Researcher: The target is a Nudix hydrolase domain-containing protein.

Target sequence: MDNTFRFLKGSKMTHPTTGITLEYLDKSDAVCFVLFNETKEKVILVKQFRPGPKNYEIEVCAGLIDGNEEPRVAAFRELKEETGYLEKDVTDIEEMPQGLYVSPGYTTERLYFFSARLKSDDIKPIEQSLDHGEEVEVVWVNVKDITKMSTDMKTILAVTYFQDKK

Starting minibinder: HNPLFAPGTPLGKALRRFRDLVDREAREVRRTEGDDSPEPRERRADLSNRVHSAAFDLIGAYIPAQEAARQ

A model of the two together, with the target as the first chain:
């Protein structure tokens, strides 16, 4: 069995007061994009296989921030790649004012959250631009069903945060 | 407006607390930009921990409220 990891980078540090070794995952930060339909009754999410649950999960559009890329630039790049919707297709663009740690007890990753609303449900998205080996399906979910349709914390949190903003 | 978020409801209170804390963290990060001394670092860390805790509280309030509304 190959125990070498391609995508998980383990790191260690010394606890500043107790001196014990702390282990964590060293990851780039990521963006999350909550895209609502025209009326905000539905949210446009993605369905993909996840190793944690060993199953398909329904989640907000998300991806790692590349190099020195600004979070907003990364957010619209990921939206385009995964859903085919462009910045010109949306309105009411919002950002949570601070990124949030995914899990500070074991990873460096922060998530930066963005939201927008389709100008019209009739807009046809362009073709997805997925990397080799990626399988990402766009799904439209009623906002009222989010906790039934998704078990992903960042998805539930983000939809909750943005659904009632004015 | 979604009535689950009305000001007097548990979900409404949890959402406002989460929003308030996120705003406070953002302001502290901006105010202390580039300052890596112990005290600003501790304040940023404390706010980050509070925001994270508030996020869990919000999710925990939303799941039962949404399930009740569906029945």
């Amino acid at each position: 069995m190959d125990n070498t990891f391609r995508f998980l980078k383990g790191s260690k540090m010394t606890h500043p007061t107790t001196g014990i070794t702390l282990e964590y995952l060293d990851k780039s930060d990521a963006v999350c994009f909550v895209l609502f339909n025209e009326t905000k009754e539905k949210v446009i999410l993605v369905k993909q296989f996840r190793p944690g649950p060993k199953n398909y999960e329904i989640e907000v559009c998300a991806g790692l921030i590349d190099g020195n890329e600004e979070p907003r630039v990364a957010a619209f790049r990921e939206l385009k790649e995964e859903t085919g919707y462009l910045e010109k297709d949306v309105t009411d663009i919002e950002e949570m004012p601070q990124g949030l740690y995914v899990s500070p007890g074991y990873t460096t990753e922060r998530l930066y959250f963005f939201s927008a609303r389709l100008k019209s449900d009739d807009i046809k998205p362009i073709e997805q631009s997925l990397d080799h080996g990626e399988e990402v399906e766009v799904v439209w979910v009623n906002v009222k069903d989010i906790t039934k349709m998704s078990t992903d914390m960042k998805t539930i949190l983000a939809v909750t945060y943005f659904q009632d903003k004015k | 407006h979604n009535p689950l978020f009305a000001p007097g409801t548990p979900l409404g209170k949890a959402l406002r607390r989460f929003r308030d804390l996120v705003d406070r963290e953002a302001r502290e990060v901006r105010r202390t930009e580039g300052d890596d001394s112990p005290e600003p670092r501790e304040r940023r860390a404390d706010l980050s921990n509070r925001v994270h805790s508030a996020a869990f509280d919000l999710i925990g309030a939303y799941i039962p409220a949404q399930e009740a509304a569906r029945q």

Every structure and outcome here is computed, and none is measured.

What happens with Glu25Leu and Tyr62His in the binder?

Modeller: The modelled interaction gets much stronger, and this variant becomes the reference. On helix 1, Leu25 still rests against the target's Gln98 but gives up the glutamate's salt bridge to Arg110. On helix 2, Tyr62 touches the target's Ile146, Thr147, Ile156 and Thr160 and hydrogen-bonds to Gln163, whereas the smaller His62 touches the threonines and bonds to Thr160. The binder's Ile63 and Gln66 also lose contacts, so the contacts don't explain the gain, and neither swap can take sole credit.

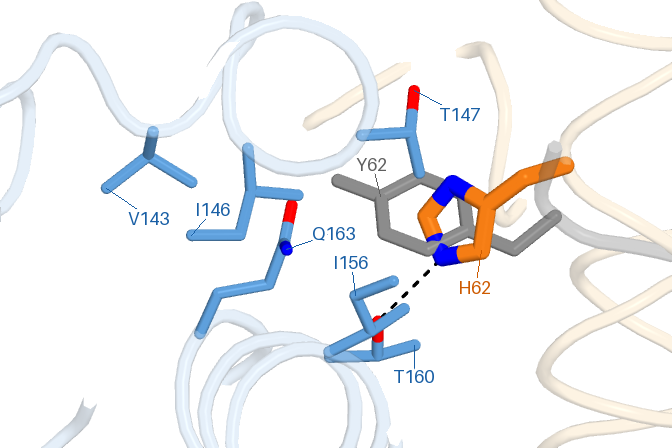
Tyr62His near the target's Thr147, Thr160 and Gln163, with the old side chain gray, the new one orange and target residues blue. Only one of the repeated predictions is pictured each time, with dashes for its possible hydrogen bonds; only those that persist from model to model count as bonds in the text.

Researcher: What about Val29Thr?

Modeller: The predicted interaction is essentially unchanged, so the reference stays. Val29, on helix 1, lies against the target's Gln98, which threonine only grazes. Their similar size and shape may make the swap tolerable.

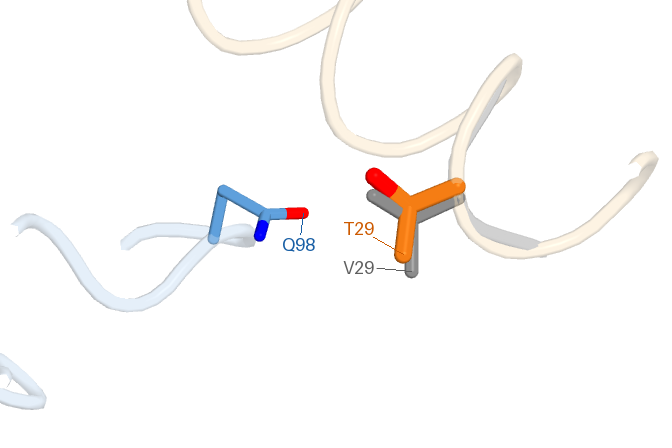
Val29Thr beside the target's Gln98.

Researcher: And Ala26Asn?

Modeller: That brings a large predicted loss. Ala26, on helix 1, sits against the target's Pro97. With asparagine the binder has no reliable placement, so the new contacts are unknown. A spot that suits a methyl group probably lacks room for a larger, polar amide.

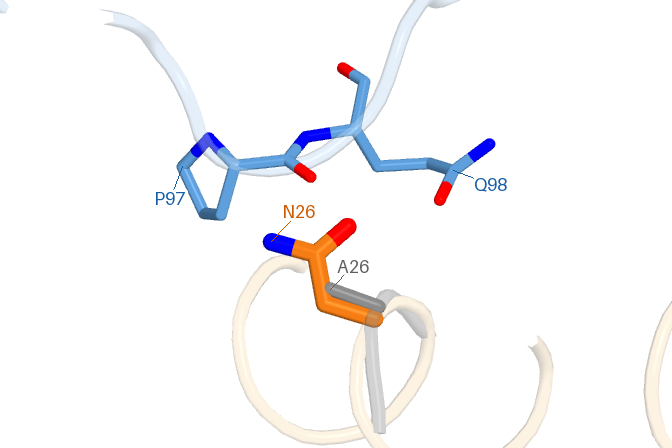
Ala26Asn laid onto the earlier design's pose, with the target's Pro97 and Gln98.

Researcher: How do Leu4Met and Gln66Glu fare together?

Modeller: They make no real predicted difference, and neither is kept. The binder's loop position 4 has no lasting target contact with either side chain. On helix 2, Gln66 only brushes the target's Thr147, while Glu66 hydrogen-bonds to it, without evident benefit in this variant.

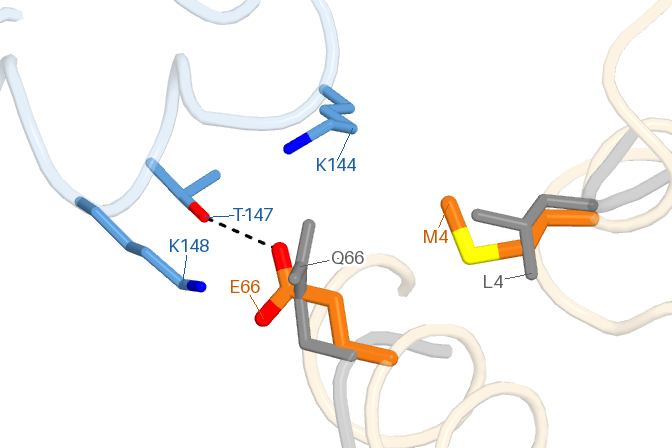
Gln66Glu and Leu4Met, with the target's Lys144, Thr147 and Lys148.

Researcher: What does Val29Leu do?

Modeller: It makes the modelled interaction much weaker. Leucine meets the target's Gln98 just as valine does. Elsewhere, the binder's Ile59 loses the target's Leu157, and the binder's Arg19 picks up the target's Lys165. Since valine-sized threonine is tolerated, the longer side chain may nudge the binder out of position.

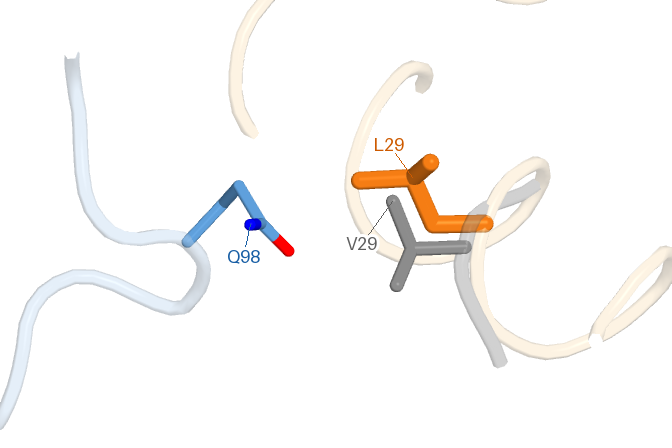
Val29Leu beside the target's Gln98.

Researcher: Take Leu58His with Gln66Pro.

Modeller: The predicted loss is large. In the reference, Leu58 leans on the target's Thr160 and Gln66 skims Thr147, but the variant has no trustworthy binding position. Histidine makes a nonpolar contact more polar, and proline lacks the backbone NH that helix 2 needs for its hydrogen bonding. Either could be responsible.

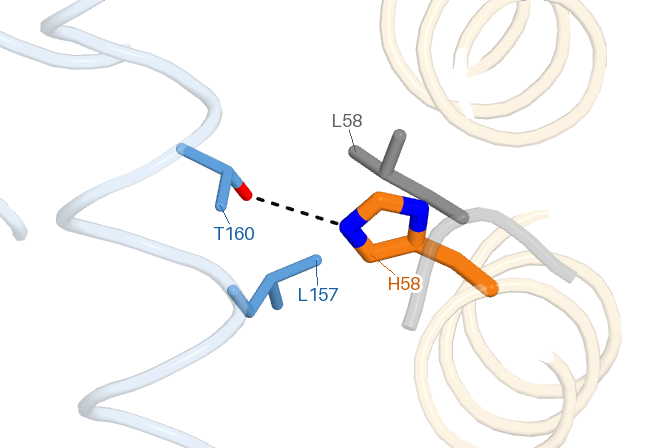
Leu58His with the target's Leu157 and Thr160.

Researcher: What comes of Asn2Glu and Val22Ser?

Modeller: A much weaker modelled interaction. The binder's loop residue Asn2 hardly reaches the target's Gln163, and Glu2 makes no stable contact. On helix 1, Val22 covers the target's Met96 and Pro97, while serine keeps only Pro97. The binder's Val51 also leaves the target's Leu100. Reduced hydrophobic cover is a plausible cause, though the swaps aren't separated.

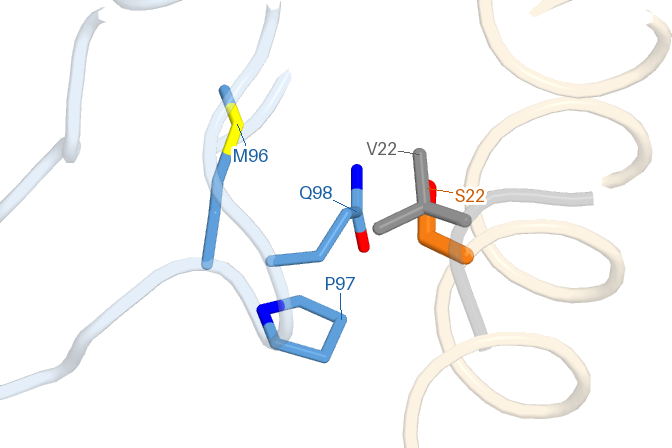
Val22Ser with the target's Met96, Pro97 and Gln98.

Researcher: And Val29Ile with Ile59Gln?

Modeller: This pair weakens the modelled interaction sharply and leaves the binder's placement uncertain. In the reference, Val29 touches the target's Gln98, and Ile59, on helix 2, nestles among the target's Met153, Ile156 and Leu157. An amide would find few hydrogen-bond partners among those greasy side chains, but extra bulk at position 29 may hurt too.

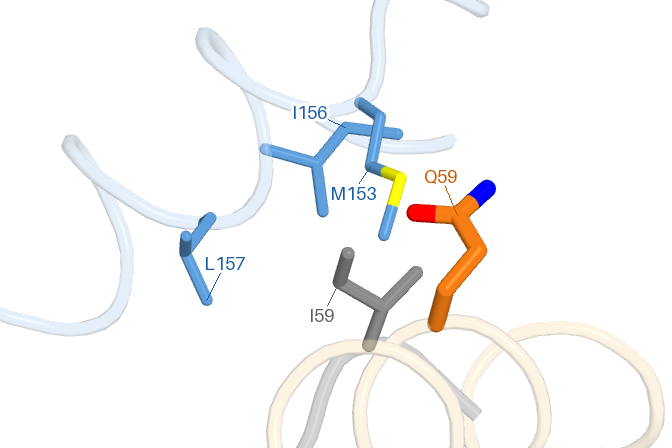
Ile59Gln with the target's Met153, Ile156 and Leu157.

Researcher: What is the effect of Phe56Tyr?

Modeller: The modelled interaction holds about level, and the swap isn't adopted. Either ring, projecting from helix 2, lies against the target's Met153. The added hydroxyl seems to be accommodated without contributing anything.

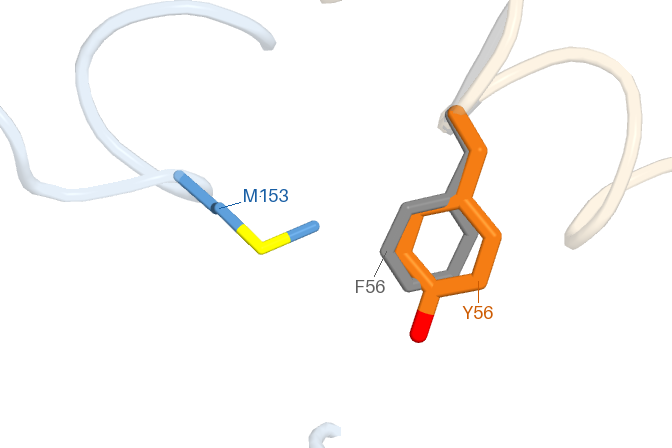
Phe56Tyr beside the target's Met153.

Researcher: How about Phe5Arg and Leu58Pro?

Modeller: Together they give a large predicted loss. The binder's loop residue Phe5 touches the target's Thr160 and Gln163, whereas arginine touches Gln163 and Asp164. Position 58 shifts from the target's Thr160 to Leu157. The binder's Leu15 gains contact with Thr160, but its Val22 loses the target's Met96. Proline may distort helix 2, although losing the aromatic ring could also matter.

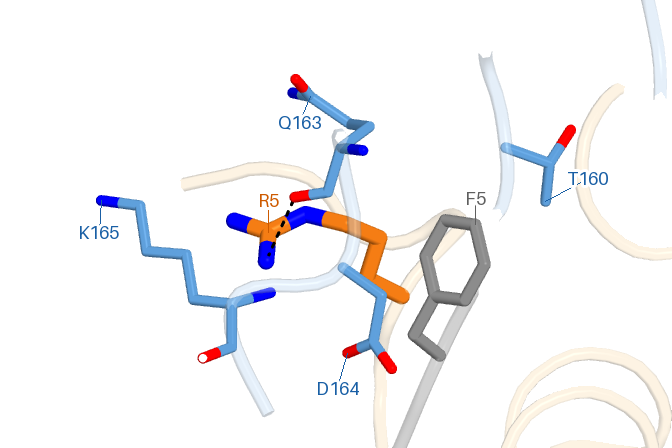
Phe5Arg with the target's Thr160, Gln163, Asp164 and Lys165.

Researcher: What follows from Asn2Asp with Ala26Phe?

Modeller: The modelled interaction gets far weaker, with no dependable arrangement of the complex. In the reference, Asn2 is only marginally in contact with the target's Gln163, while Ala26 sits against Pro97. Crowding by phenylalanine would fit the result for asparagine at position 26, though this variant doesn't isolate it.

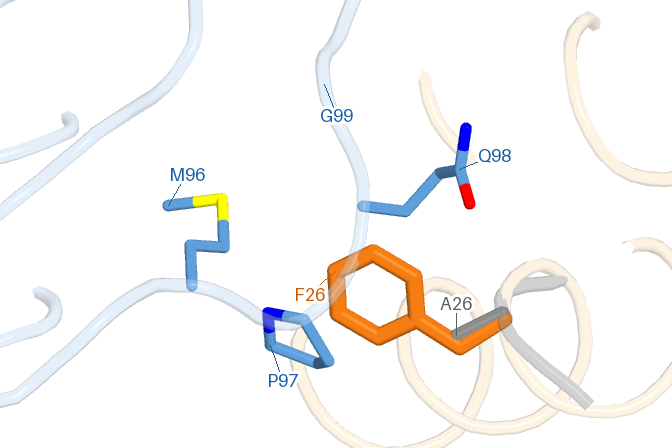
Ala26Phe laid onto the earlier design's pose, with the target's Met96, Pro97, Gln98 and Gly99.

Researcher: Consider Arg30Lys and His62Tyr.

Modeller: They produce a predicted loss. Position 30, on helix 1, has no persistent target contact either way. Tyr62 trades histidine's hydrogen bond to the target's Thr160 for one to Gln163 and regains Ile146 and Ile156. The binder's Ile63 and Gln66 recover contacts too, so more contact need not mean a better design. With the first variant, this suggests histidine suits the site better than tyrosine, although each comparison includes another swap.

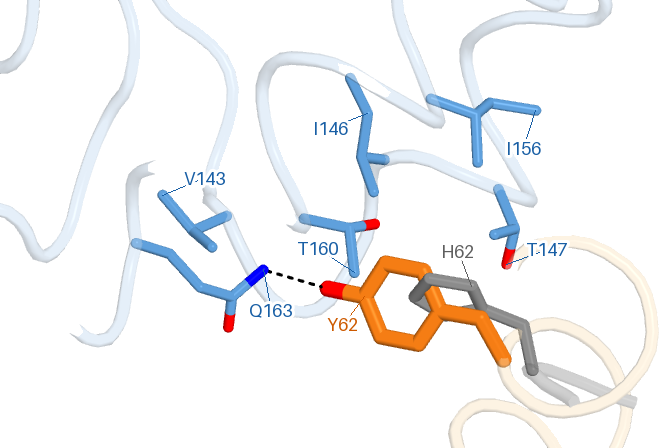
His62Tyr with the target's Ile146, Thr147, Ile156, Thr160 and Gln163.

Researcher: What about Phe5Leu with Leu15Ile?

Modeller: The prediction hardly moves, so the reference stands. Leu5 keeps the target's Gln163 but loses Thr160. On helix 1, position 15 moves from the target's Tyr161 to Thr160 and Asp164. The binder's Arg19 adds a hydrogen bond to Tyr161, and its Leu58 reaches the target's Leu157. These rearrangements may offset one another.

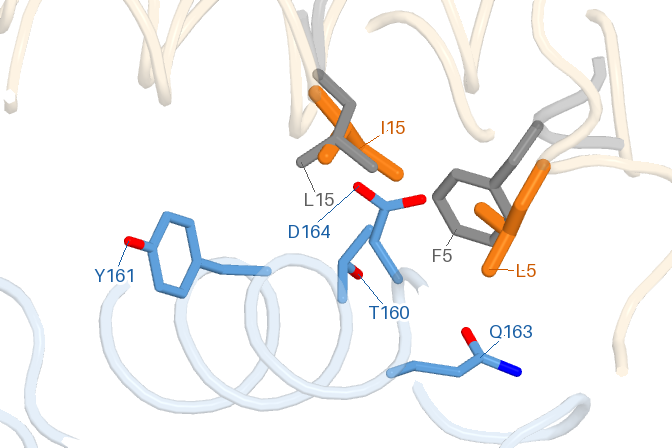
Phe5Leu and Leu15Ile with the target's Thr160, Tyr161, Gln163 and Asp164.

Researcher: And His62Arg with Glu67Ala?

Modeller: The modelled interaction gets stronger, and this becomes the reference. Arg62 keeps histidine's contact with the target's Thr147 and hydrogen bond to Thr160, touches Ile156, and adds bonds to Gln163 and the Val143 backbone. Its long chain and hydrogen-donating tip seem well matched to these scattered acceptors. Elsewhere, the binder's Ile63 regains Thr147, its Arg19 touches the target's Lys166, and its Asp23 forms a salt bridge with that lysine. Position 67 has no steady partner on the target, but alanine could help by stabilizing helix 2, so the credit stays with the pair.

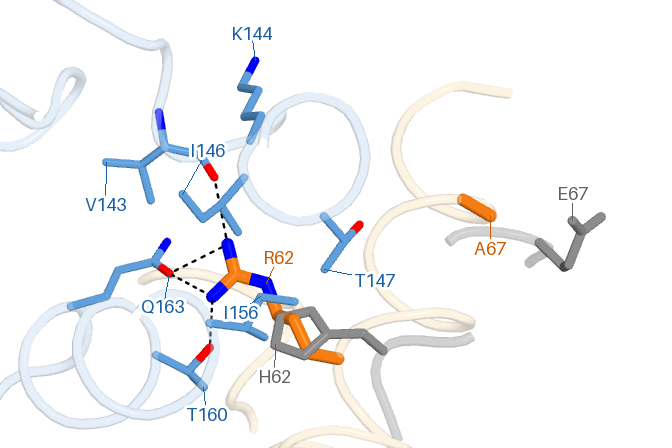
His62Arg and Glu67Ala, with the target's Val143, Thr147, Ile156, Thr160 and Gln163.

Researcher: How do Phe18Tyr and Ile63Leu turn out?

Modeller: The result is a large predicted loss. Phe18, on helix 1, fits among the target's Met96, Leu100, Leu157 and Tyr161, and tyrosine loses Leu100. Position 63 touches the target's Thr147 either way. The binder's Val22 and Arg62 also lose the target's Met96 and Ile156, respectively. A hydroxyl may fit poorly in this hydrophobic patch, but Leu63 can't be ruled out.

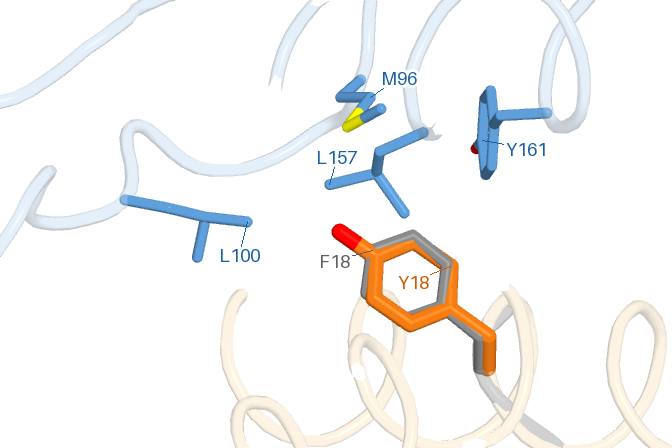
Phe18Tyr with the target's Met96, Leu100, Leu157 and Tyr161.

Researcher: What does Arg62Trp do?

Modeller: It weakens the modelled interaction. Tryptophan lies against the target's Lys144, Ile146 and Thr147 and still bonds to Thr160, but loses Ile156 and the bonds to Val143 and Gln163. The binder's Phe5 and Ile63 lose the target's Asp164 and Thr147, respectively. A rigid ring with a single donor probably can't replace arginine's network.

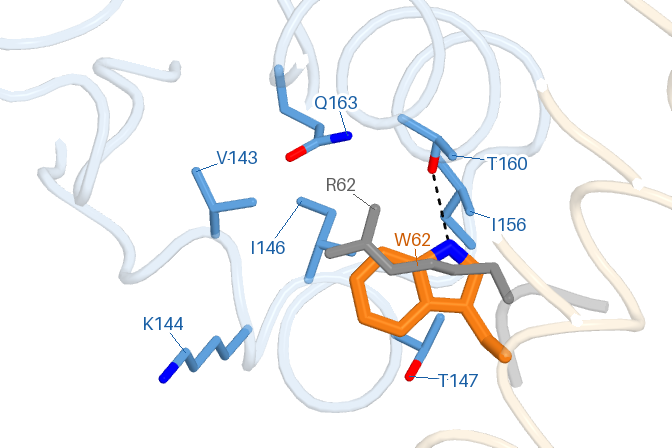
Arg62Trp with the target's Val143, Lys144, Ile146, Thr147, Thr160 and Gln163.

Researcher: And Ile59Thr?

Modeller: A large predicted loss follows. Threonine touches the same target residues, Met153, Ile156 and Leu157, but being smaller and polar, it probably covers them less well. Farther off, the binder's Leu15 moves from the target's Tyr161 to Thr160, its Phe5 loses the target's Gln163, and its Arg19 loses a bond to the target's Asp164 backbone.

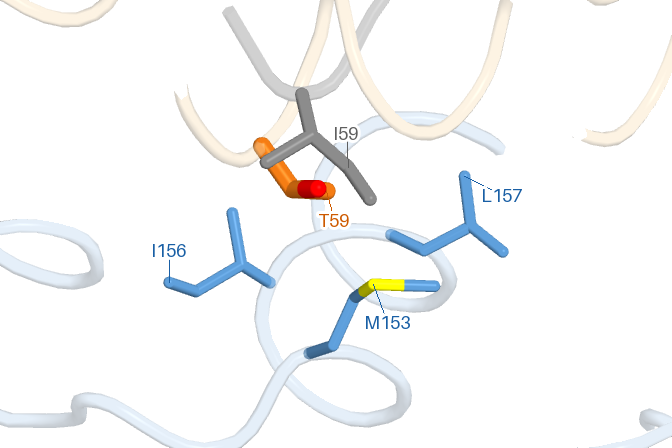
Ile59Thr with the target's Met153, Ile156 and Leu157.

Researcher: What about Gln66Glu by itself?

Modeller: It gives a predicted gain and is carried forward. In this reference, Gln66 already touches the target's Lys144, Asp145 and Thr147 and hydrogen-bonds to Thr147. Glutamate keeps all that and exchanges a backbone bond to Lys144 for one to Ile146, while the binder's Arg70 takes up the Lys144 backbone. A carboxylate suits the backbone NH groups exposed where a target helix begins. The swap made no difference earlier alongside Leu4Met, so its benefit may depend on the surroundings, perhaps Arg62 or Ala67.

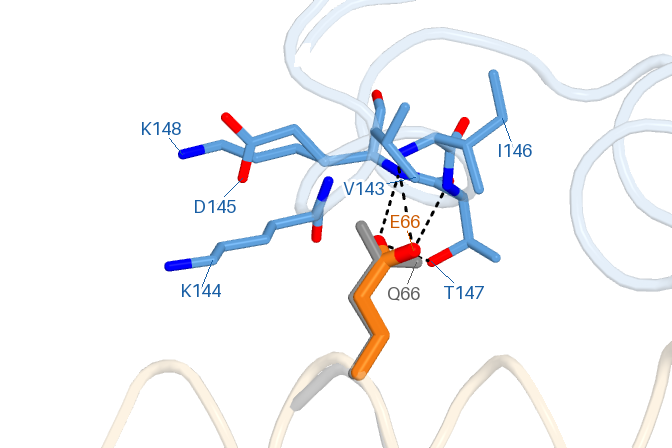
Gln66Glu with the target's Lys144, Asp145, Ile146 and Thr147.

Researcher: Which design is best overall?

Modeller: That last variant, which differs from the start by Glu25Leu, Tyr62Arg, Gln66Glu and Glu67Ala. Its modelled interaction is much stronger than the starting design's, and its interface is predicted with confidence.

Final sequence: HNPLFAPGTPLGKALRRFRDLVDRLAREVRRTEGDDSPEPRERRADLSNRVHSAAFDLIGARIPAEAAARQ

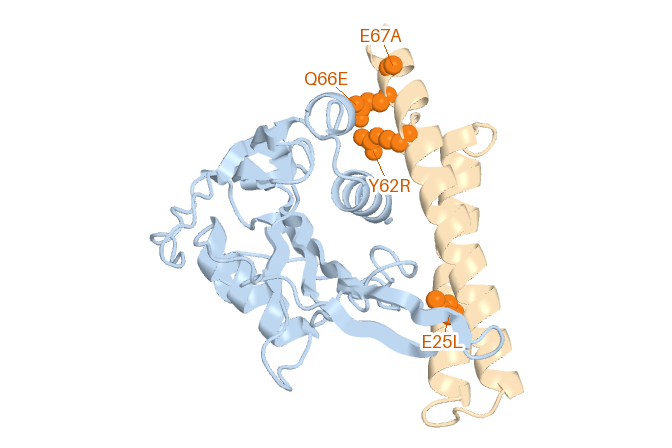
The final complex, with the target pale blue, the binder pale orange and side chains that differ from the start as orange spheres.

Researcher: What does this target want from a binder?

Modeller: The predictions favor a snug hydrophobic center. The binder's Phe18 and Val22 cover the patch around the target's Met96, and its Ile59 meets the target's Met153, Ile156 and Leu157, with Leu58 alongside. Beside the target's Pro97 and Gln98, they favor alanine at binder position 26 and a valine-sized residue at 29. Leu25 is retained there, though never assessed alone, and position 56 accepts phenylalanine or tyrosine.

At the polar edge, they favor a long hydrogen-bond donor, Arg62, reaching the target's Val143, Thr160 and Gln163, and an acceptor, Glu66, facing the target's Ile146 and Thr147.

They argue against larger side chains at binder positions 26 and 29, polar ones at 59, and tryptophan in place of Arg62. On the less certain evidence of paired swaps, they also disfavor polar groups at 18, 22 and 58, tyrosine at 62, and proline within helix 2.